The target is the replication restart protein PriB from Neisseria meningitidis serogroup C.

Target sequence: MGFNNLVSLAALIEKVFPIRYTPAGISVLDIILKHESWQKENGQQCFVQLEIPARILGRQAEEWQYRQGVYVHVEGFLAQKSRRSLMPMLRIQNIKEYKG

Starting antibody Fv, numbered sequentially along each chain: VH: EVQLVESGGGLVQPGGSLRLSCAASGFTFSTFEMNWVRQAPGKGLEWVGEIKKKSKSYTTHYAESVKGRFTISRDDSKNSLYLQMNSLKTEDTAVYYCARLHEVSLGDSDKDGPGIPWGQGTTVTVSS VL: DIVMTQTPLSLSVTPGQPASISCKSSQSRLAGLLDAYLNWVLQKPGQSPQRLIYEADNRDSGVPDRFSGSGSGTDFTLKISRVEAEDVGVYYCMQTAGLPTFGQGTKLEIK

The predicted pose of the binder on its target:
Amino acid sequence: MGFNNLVSLAALIEKVFPIRYTPAGISVLDIILKHESWQKENGQQCFVQLEIPARILGRQAEEWQYRQGVYVHVEGFLAQKSRRSLMPMLRIQNIKEYKG
Amino acid sequence: EVQLVESGGGLVQPGGSLRLSCAASGFTFSTFEMNWVRQAPGKGLEWVGEIKKKSKSYTTHYAESVKGRFTISRDDSKNSLYLQMNSLKTEDTAVYYCARLHEVSLGDSDKDGPGIPWGQGTTVTVSS
Amino acid sequence: DIVMTQTPLSLSVTPGQPASISCKSSQSRLAGLLDAYLNWVLQKPGQSPQRLIYEADNRDSGVPDRFSGSGSGTDFTLKISRVEAEDVGVYYCMQTAGLPTFGQGTKLEIK
């Protein structure tokens, strides 16, 4: 399929969970991102709040594991948290410190 | 296949010291965090502590019950994990296991791997 | 520390009948992702522990499909649809969302 699945989000790293490893040794970091913003919807301002689980793999997982409380800009794609869950998880491709 | 083999257990008096070893094979030992877990006779499993990998400066964390008395170390060139136990108490009597506890699978291809084996354990008896 | 509480602590089951084990976490503020770090471990008589279930509901390779895990938030359940003689042992829930901790264990016996 060639469908887009792209998310760009500014958020607080609200919670960092302990790093884990696949059998092959790939680092896996799960975090909770908290987003708050004002958005325009149907011509009106609305305050939006979002907490979403996110996952970082590999080198970036190692780099970000101690960065709870940091504001970040993330890019990635959405997937179900598990095959049996309707809850989304953001699969992070790129993460950097938010500078505004 | 992945194997973990504990050794160094024995009988020791209260206040004594003992050093346990865990030999690892079948996986790249240096890329994983390692843990000690113990089980007192007739009791449940109790986490003892962890040691992180070299890129994390081998940082350690301990259960409150052993903090200050036990020291975890590793030698990646020998695929070995160690537990130095000092100031032993009778409540430290247990079978001690080494284990990988922080493992996850990322999809169907990872689900075909075996679960992480624990070692067979080594028995420590602290008695006067 | 995160306390994991299992019920019942002992279970005697006629072969072929179902069994159910509950595990509850003391820590509600991690409830949004605790299931990702929830494991079930079996220790058969005279053997070392072995993991059965990871991430609350995923069976490890080689674990029979009569074993199933479920739950989210702070409440988790392990079920055996039809208990067999080889299922005897002590079942532990374990979390790794913080420093690892185990439930007290549930001893499963055949009556």

All structures and binding outcomes here were computed rather than measured.

## Trial 1: VH H102Q

In CDR-H3, VH H102 lay against target R20 and shared a backbone hydrogen bond with target Y21. With glutamine there, binding was expected to stay level with the starting design, which remained the working design. Both contacts survived, probably because backbone pairing depends little on the side chain.

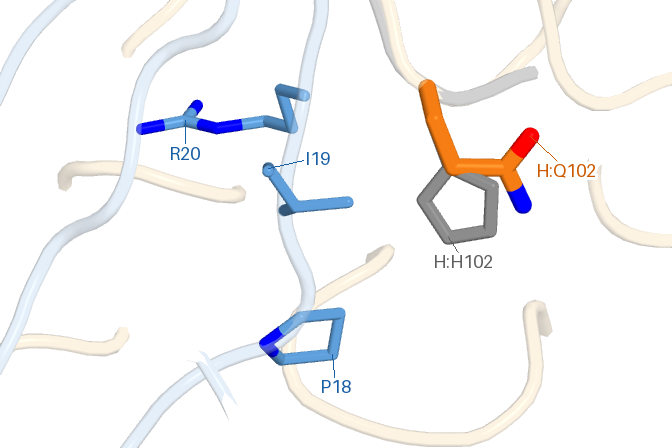
VH H102Q, with the old side chain gray, the new one orange, and target P18, I19 and R20 blue. Dashes in these pictures mark polar contacts in a single prediction; only those that persist from model to model count as bonds in the text.

## Trial 2: VH R100L

VH R100, in CDR-H3, only grazed target T22 and P23. Our model suggested that leucine did not affect recognition of PriB, and it was not adopted. Leucine made no lasting contact, so the arginine apparently contributed little.

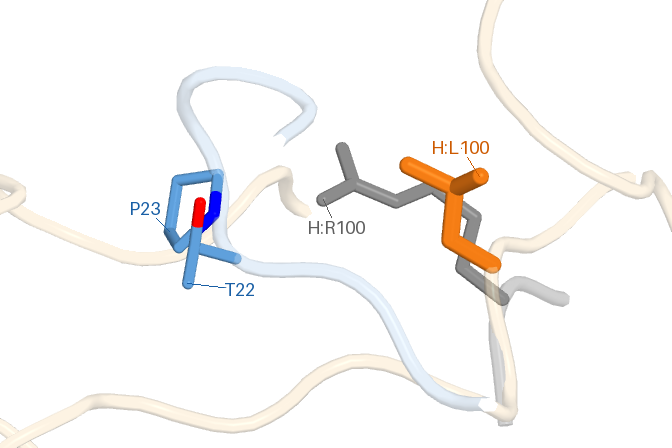
VH R100L beside target T22 and P23.

## Trial 3: VL R29S

VL R29, in CDR-L1, had no stable contact with PriB. Serine was predicted to make the antibody a slightly less potent binder than the working design, so arginine stayed. Serine did not engage the target either, and direct contacts do not explain the dip.

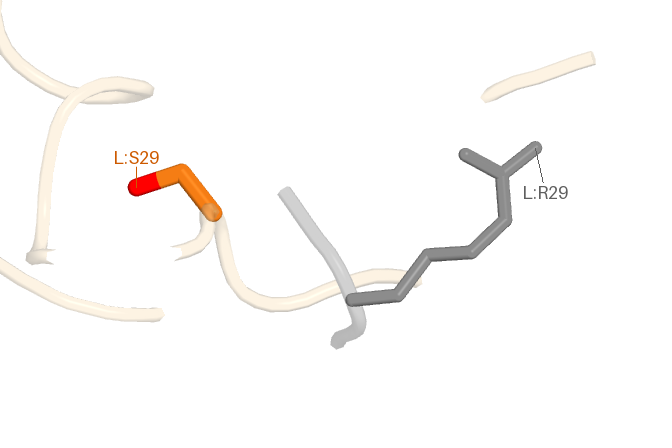
VL R29S, with the old binder laid onto the new pose and no target residue close enough to draw.

## Trial 4: VL A36Q

VL A36, in CDR-L1, hydrogen-bonded through its backbone to target R20. Under the glutamine variant, the modelled interaction was essentially unaffected, and alanine stayed. Glutamine kept that bond, added one to target D30 and touched target K81. VH K56 lost its salt bridge to target E62, perhaps offsetting those gains.

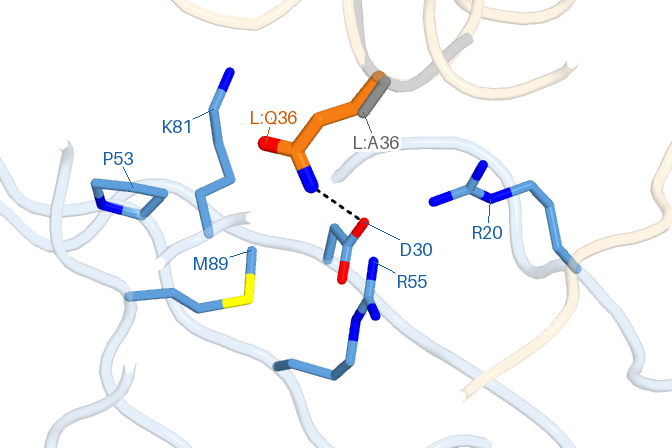
VL A36Q with target R20, D30 and K81.

## Trial 5: VH L106Y

VH L106, in CDR-H3, nestled among target strand residues T22, V28, R55 and L57. The tyrosine variant was predicted to bind worse and was dropped. The ring reached target R91 and hydrogen-bonded to it, but left target T22 and V28, suggesting a poor fit where leucine had sat.

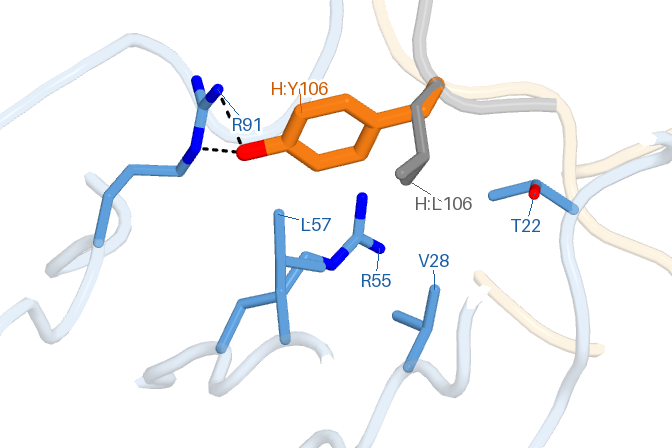
VH L106Y among target T22, V28, R55, L57 and R91.

## Trial 6: VH K52V

VH K52, in CDR-H2, just brushed target Y66. With valine, computed binding came out weaker than for the working design, so lysine stayed. Valine made no lasting contact, while VH K53 lost its packing against target Y21 and VH K56 its salt bridge to target E62. The replacement may have shifted the loop.

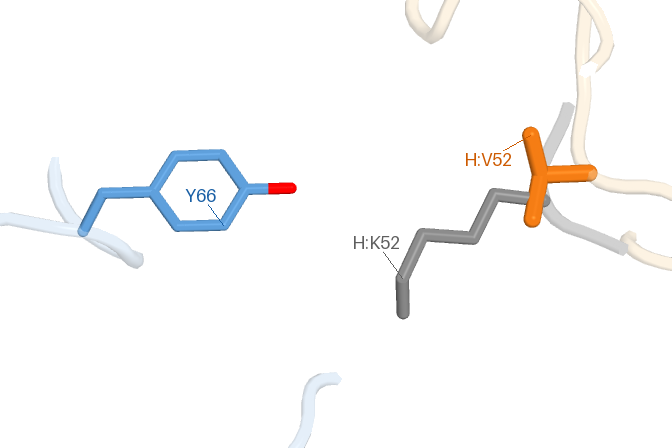
VH K52V near target Y66.

## Trial 7: VH R100I

This replacement put isoleucine at VH R100, the CDR-H3 residue skirting target T22 and P23. Binding was expected to stay level, and the working design was unchanged. Like leucine, isoleucine stayed clear of PriB, again suggesting that the charge here was dispensable.

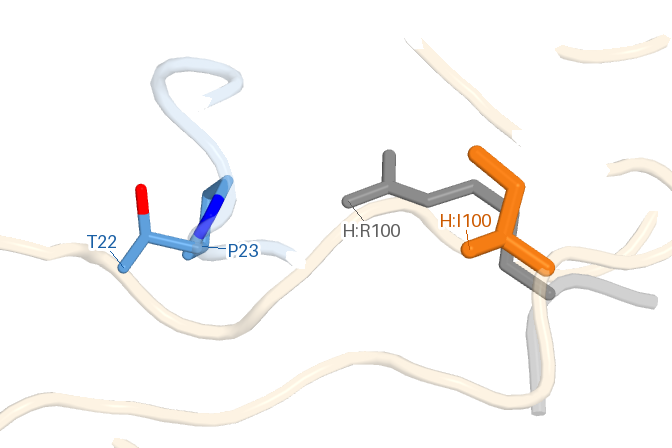
VH R100I beside target T22 and P23.

## Trial 8: VL L33M

VL L33, in CDR-L1, rested on a hydrophobic patch formed by target F17, I32 and P53. Our model suggested that methionine enhanced recognition, and it entered the working design. It held the same patch and also reached target D30 and K81. Its longer, unbranched side chain probably followed the surface more closely.

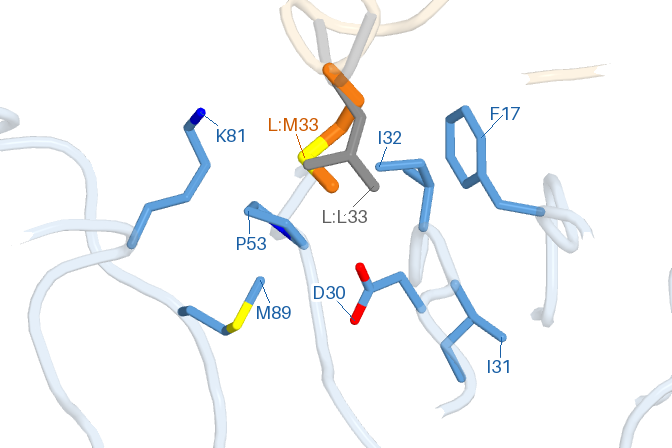
VL L33M with target F17, D30, I32, P53 and K81.

## Trial 9: VH F32H

VH F32, in CDR-H1, lay across target Y21, P23 and G25. Histidine was predicted to make the antibody a far less potent binder and was discarded. It hydrogen-bonded to the backbone of target P23 and G25 but no longer touched target Y21. Those polar bonds likely could not make up for the lost aromatic packing.

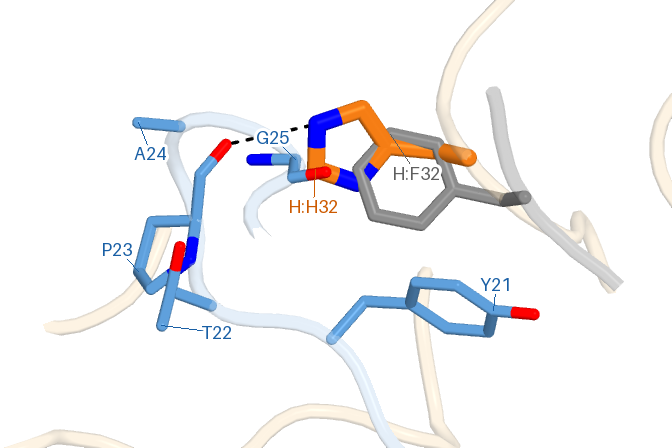
VH F32H with target Y21, P23 and G25.

## Trial 10: VH K53S

VH K53, in CDR-H2, leaned on target Y21 and formed a salt bridge with target E62. Under the serine variant, the modelled interaction was disfavoured, so lysine stayed. Both contacts vanished, and VH E33 also let go of target Y21. Serine presumably lacked the necessary reach and charge.

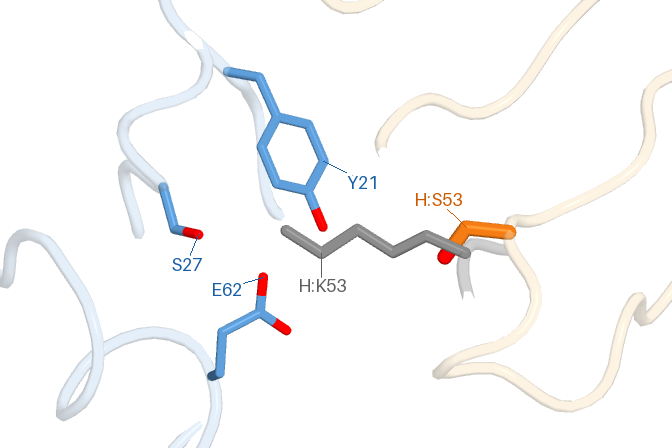
VH K53S with target Y21, S27 and E62.

## Trial 11: VH L106P

Proline replaced VH L106, the CDR-H3 leucine seated on target T22, V28, R55 and L57. This variant was predicted to bind far worse and was dropped. Proline retained packing only against target T22, alongside a backbone hydrogen bond to target R55. Its small ring probably left the site underfilled and constrained the loop.

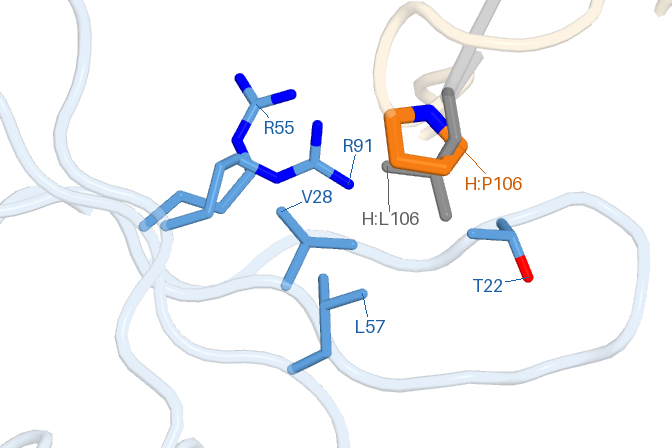
VH L106P among target T22, V28, R55 and L57.

## Trial 12: VH E33H

VH E33, in CDR-H1, pressed against target Y21 and hydrogen-bonded to it. With histidine, computed binding came out far weaker, so glutamate stayed. Histidine merely skimmed target I19 and Y21. A flexible carboxylate was likely better placed to accept a bond from the tyrosine hydroxyl.

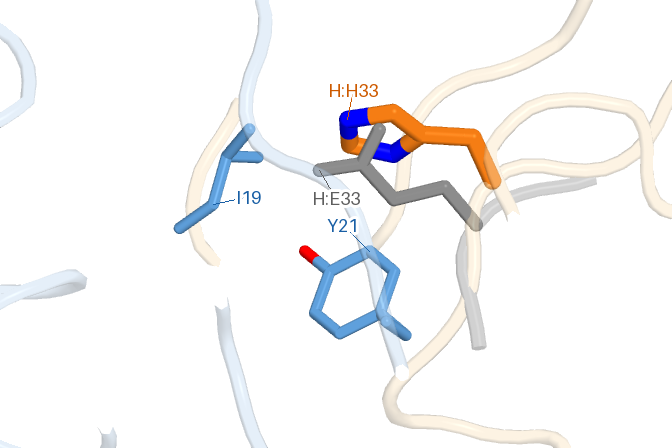
VH E33H beside target I19 and Y21.

## Trial 13: VL L30Y

In the working design, VL L30 of CDR-L1 touched target F17. Once tyrosine took its place, binding was expected to increase, and the replacement was carried forward. Tyrosine traded that contact for packing against target E14, K15 and I32, with a hydrogen bond to the glutamate. A broad ring with a polar tip seems suited to this partly charged surface.

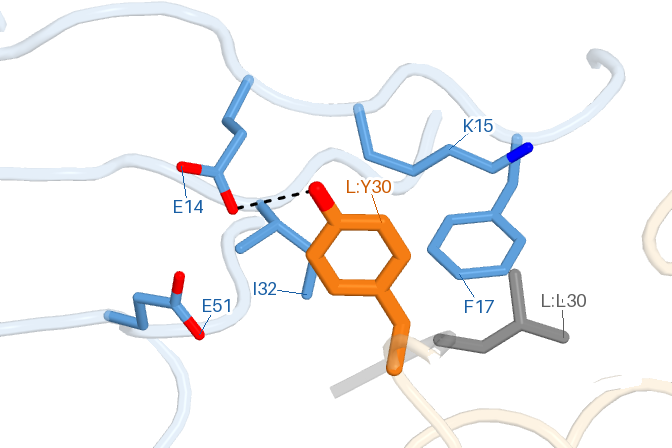
VL L30Y with target E14, K15, F17 and I32.

## Trial 14: VL G32F

VL G32, in CDR-L1, made only glancing contact with target K81 and M87. Our model suggested that phenylalanine enhanced recognition, and it joined the working design. The ring settled on target I32, P53 and M87, and neighbouring VL M33 regained contact with target I32. The gain probably came from covering hydrophobic surface that glycine could not reach.

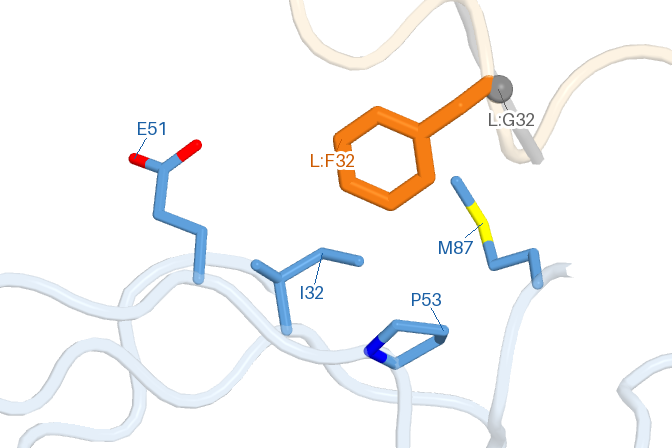
VL G32F with target I32, P53 and M87.

## Trial 15: VH P114Y

VH P114, in CDR-H3, had no persistent contact with PriB. The tyrosine variant was predicted to bind about the same and was not kept. Tyrosine reached target P23, but losses elsewhere, including the salt bridge between VH K56 and target E62, may have cancelled any benefit.

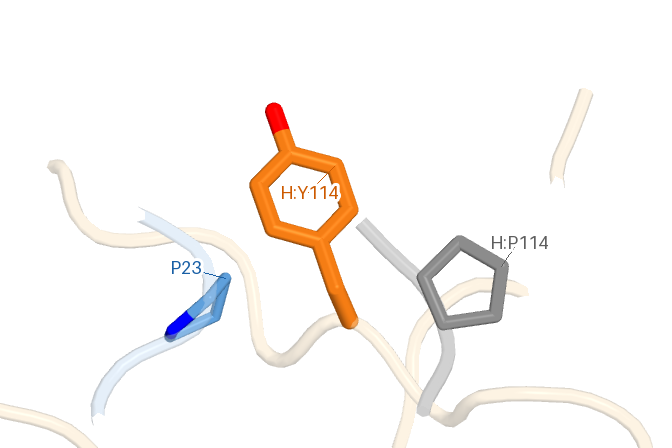
VH P114Y near target P23, with the old binder laid onto the new pose.

## Trial 16: VH D108E

VH D108, in CDR-H3, formed a salt bridge with target R83. Glutamate was predicted to leave the antibody about equally potent at binding, and aspartate stayed. The bridge persisted, suggesting that this loop arginine could accommodate either length of acid.

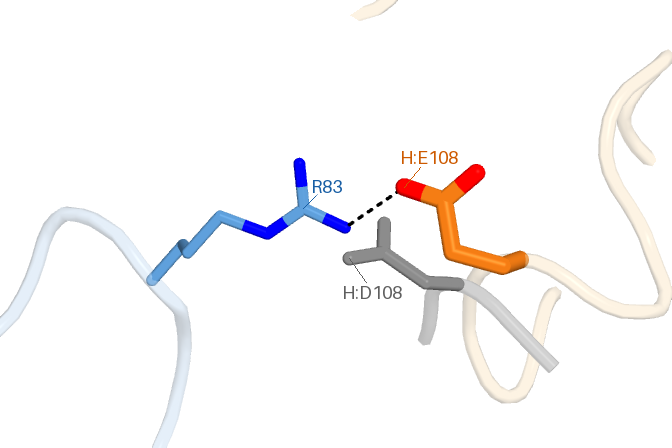
VH D108E beside target R83.

## Trial 17: VH D112E

VH D112, in CDR-H3, sat at the fringe of target P23. Under the glutamate variant, the modelled interaction was essentially unaffected, and the working design stood. The longer acid found no stable partner, so neither side chain appeared to contribute much.

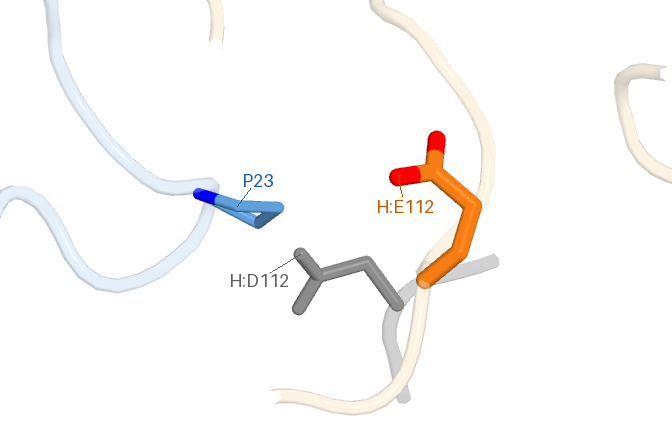
VH D112E near target P23.

## What PriB wants from a binder

The best design overall carried VL L30Y+G32F+L33M. It was predicted to bind far better than the start, with a confidently modelled interface.

Final sequence: VH: EVQLVESGGGLVQPGGSLRLSCAASGFTFSTFEMNWVRQAPGKGLEWVGEIKKKSKSYTTHYAESVKGRFTISRDDSKNSLYLQMNSLKTEDTAVYYCARLHEVSLGDSDKDGPGIPWGQGTTVTVSS VL: DIVMTQTPLSLSVTPGQPASISCKSSQSRYAFMLDAYLNWVLQKPGQSPQRLIYEADNRDSGVPDRFSGSGSGTDFTLKISRVEAEDVGVYYCMQTAGLPTFGQGTKLEIK

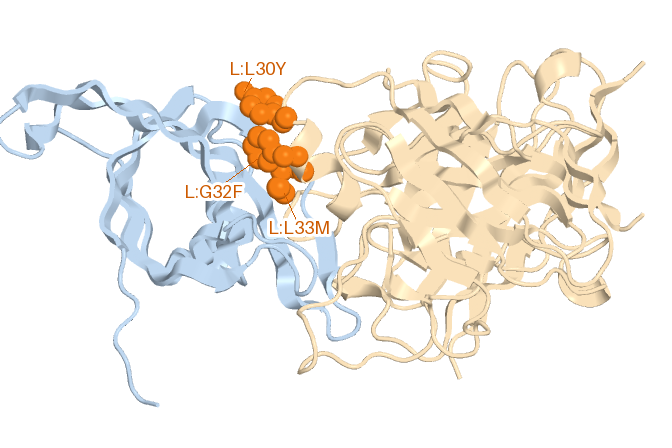
The whole final complex, with PriB pale blue, the antibody pale orange, and side chains that differ from the start as orange spheres.

The predictions favor generous coverage of the patch around target F17, I32, P53 and M87. In CDR-L1, that means flexible methionine at VL 33, phenylalanine at VL 32, and tyrosine at VL 30 to reach target E14.

They also favor surrounding target Y21 with the aromatic VH F32, the hydrogen-bonding VH E33 and the long VH K53, which pairs with target E62. VH 106 suits leucine over either tyrosine or proline, while either acid at VH 108 serves target R83.

The replacements to avoid are those that give up these contacts, even in exchange for new hydrogen bonds. VH K52 and, less strongly, VL R29 are also worth keeping despite little or no direct contact. The replacements tried at VH 100, 102, 112 and 114 and at VL 36 were tolerated but brought no predicted gain.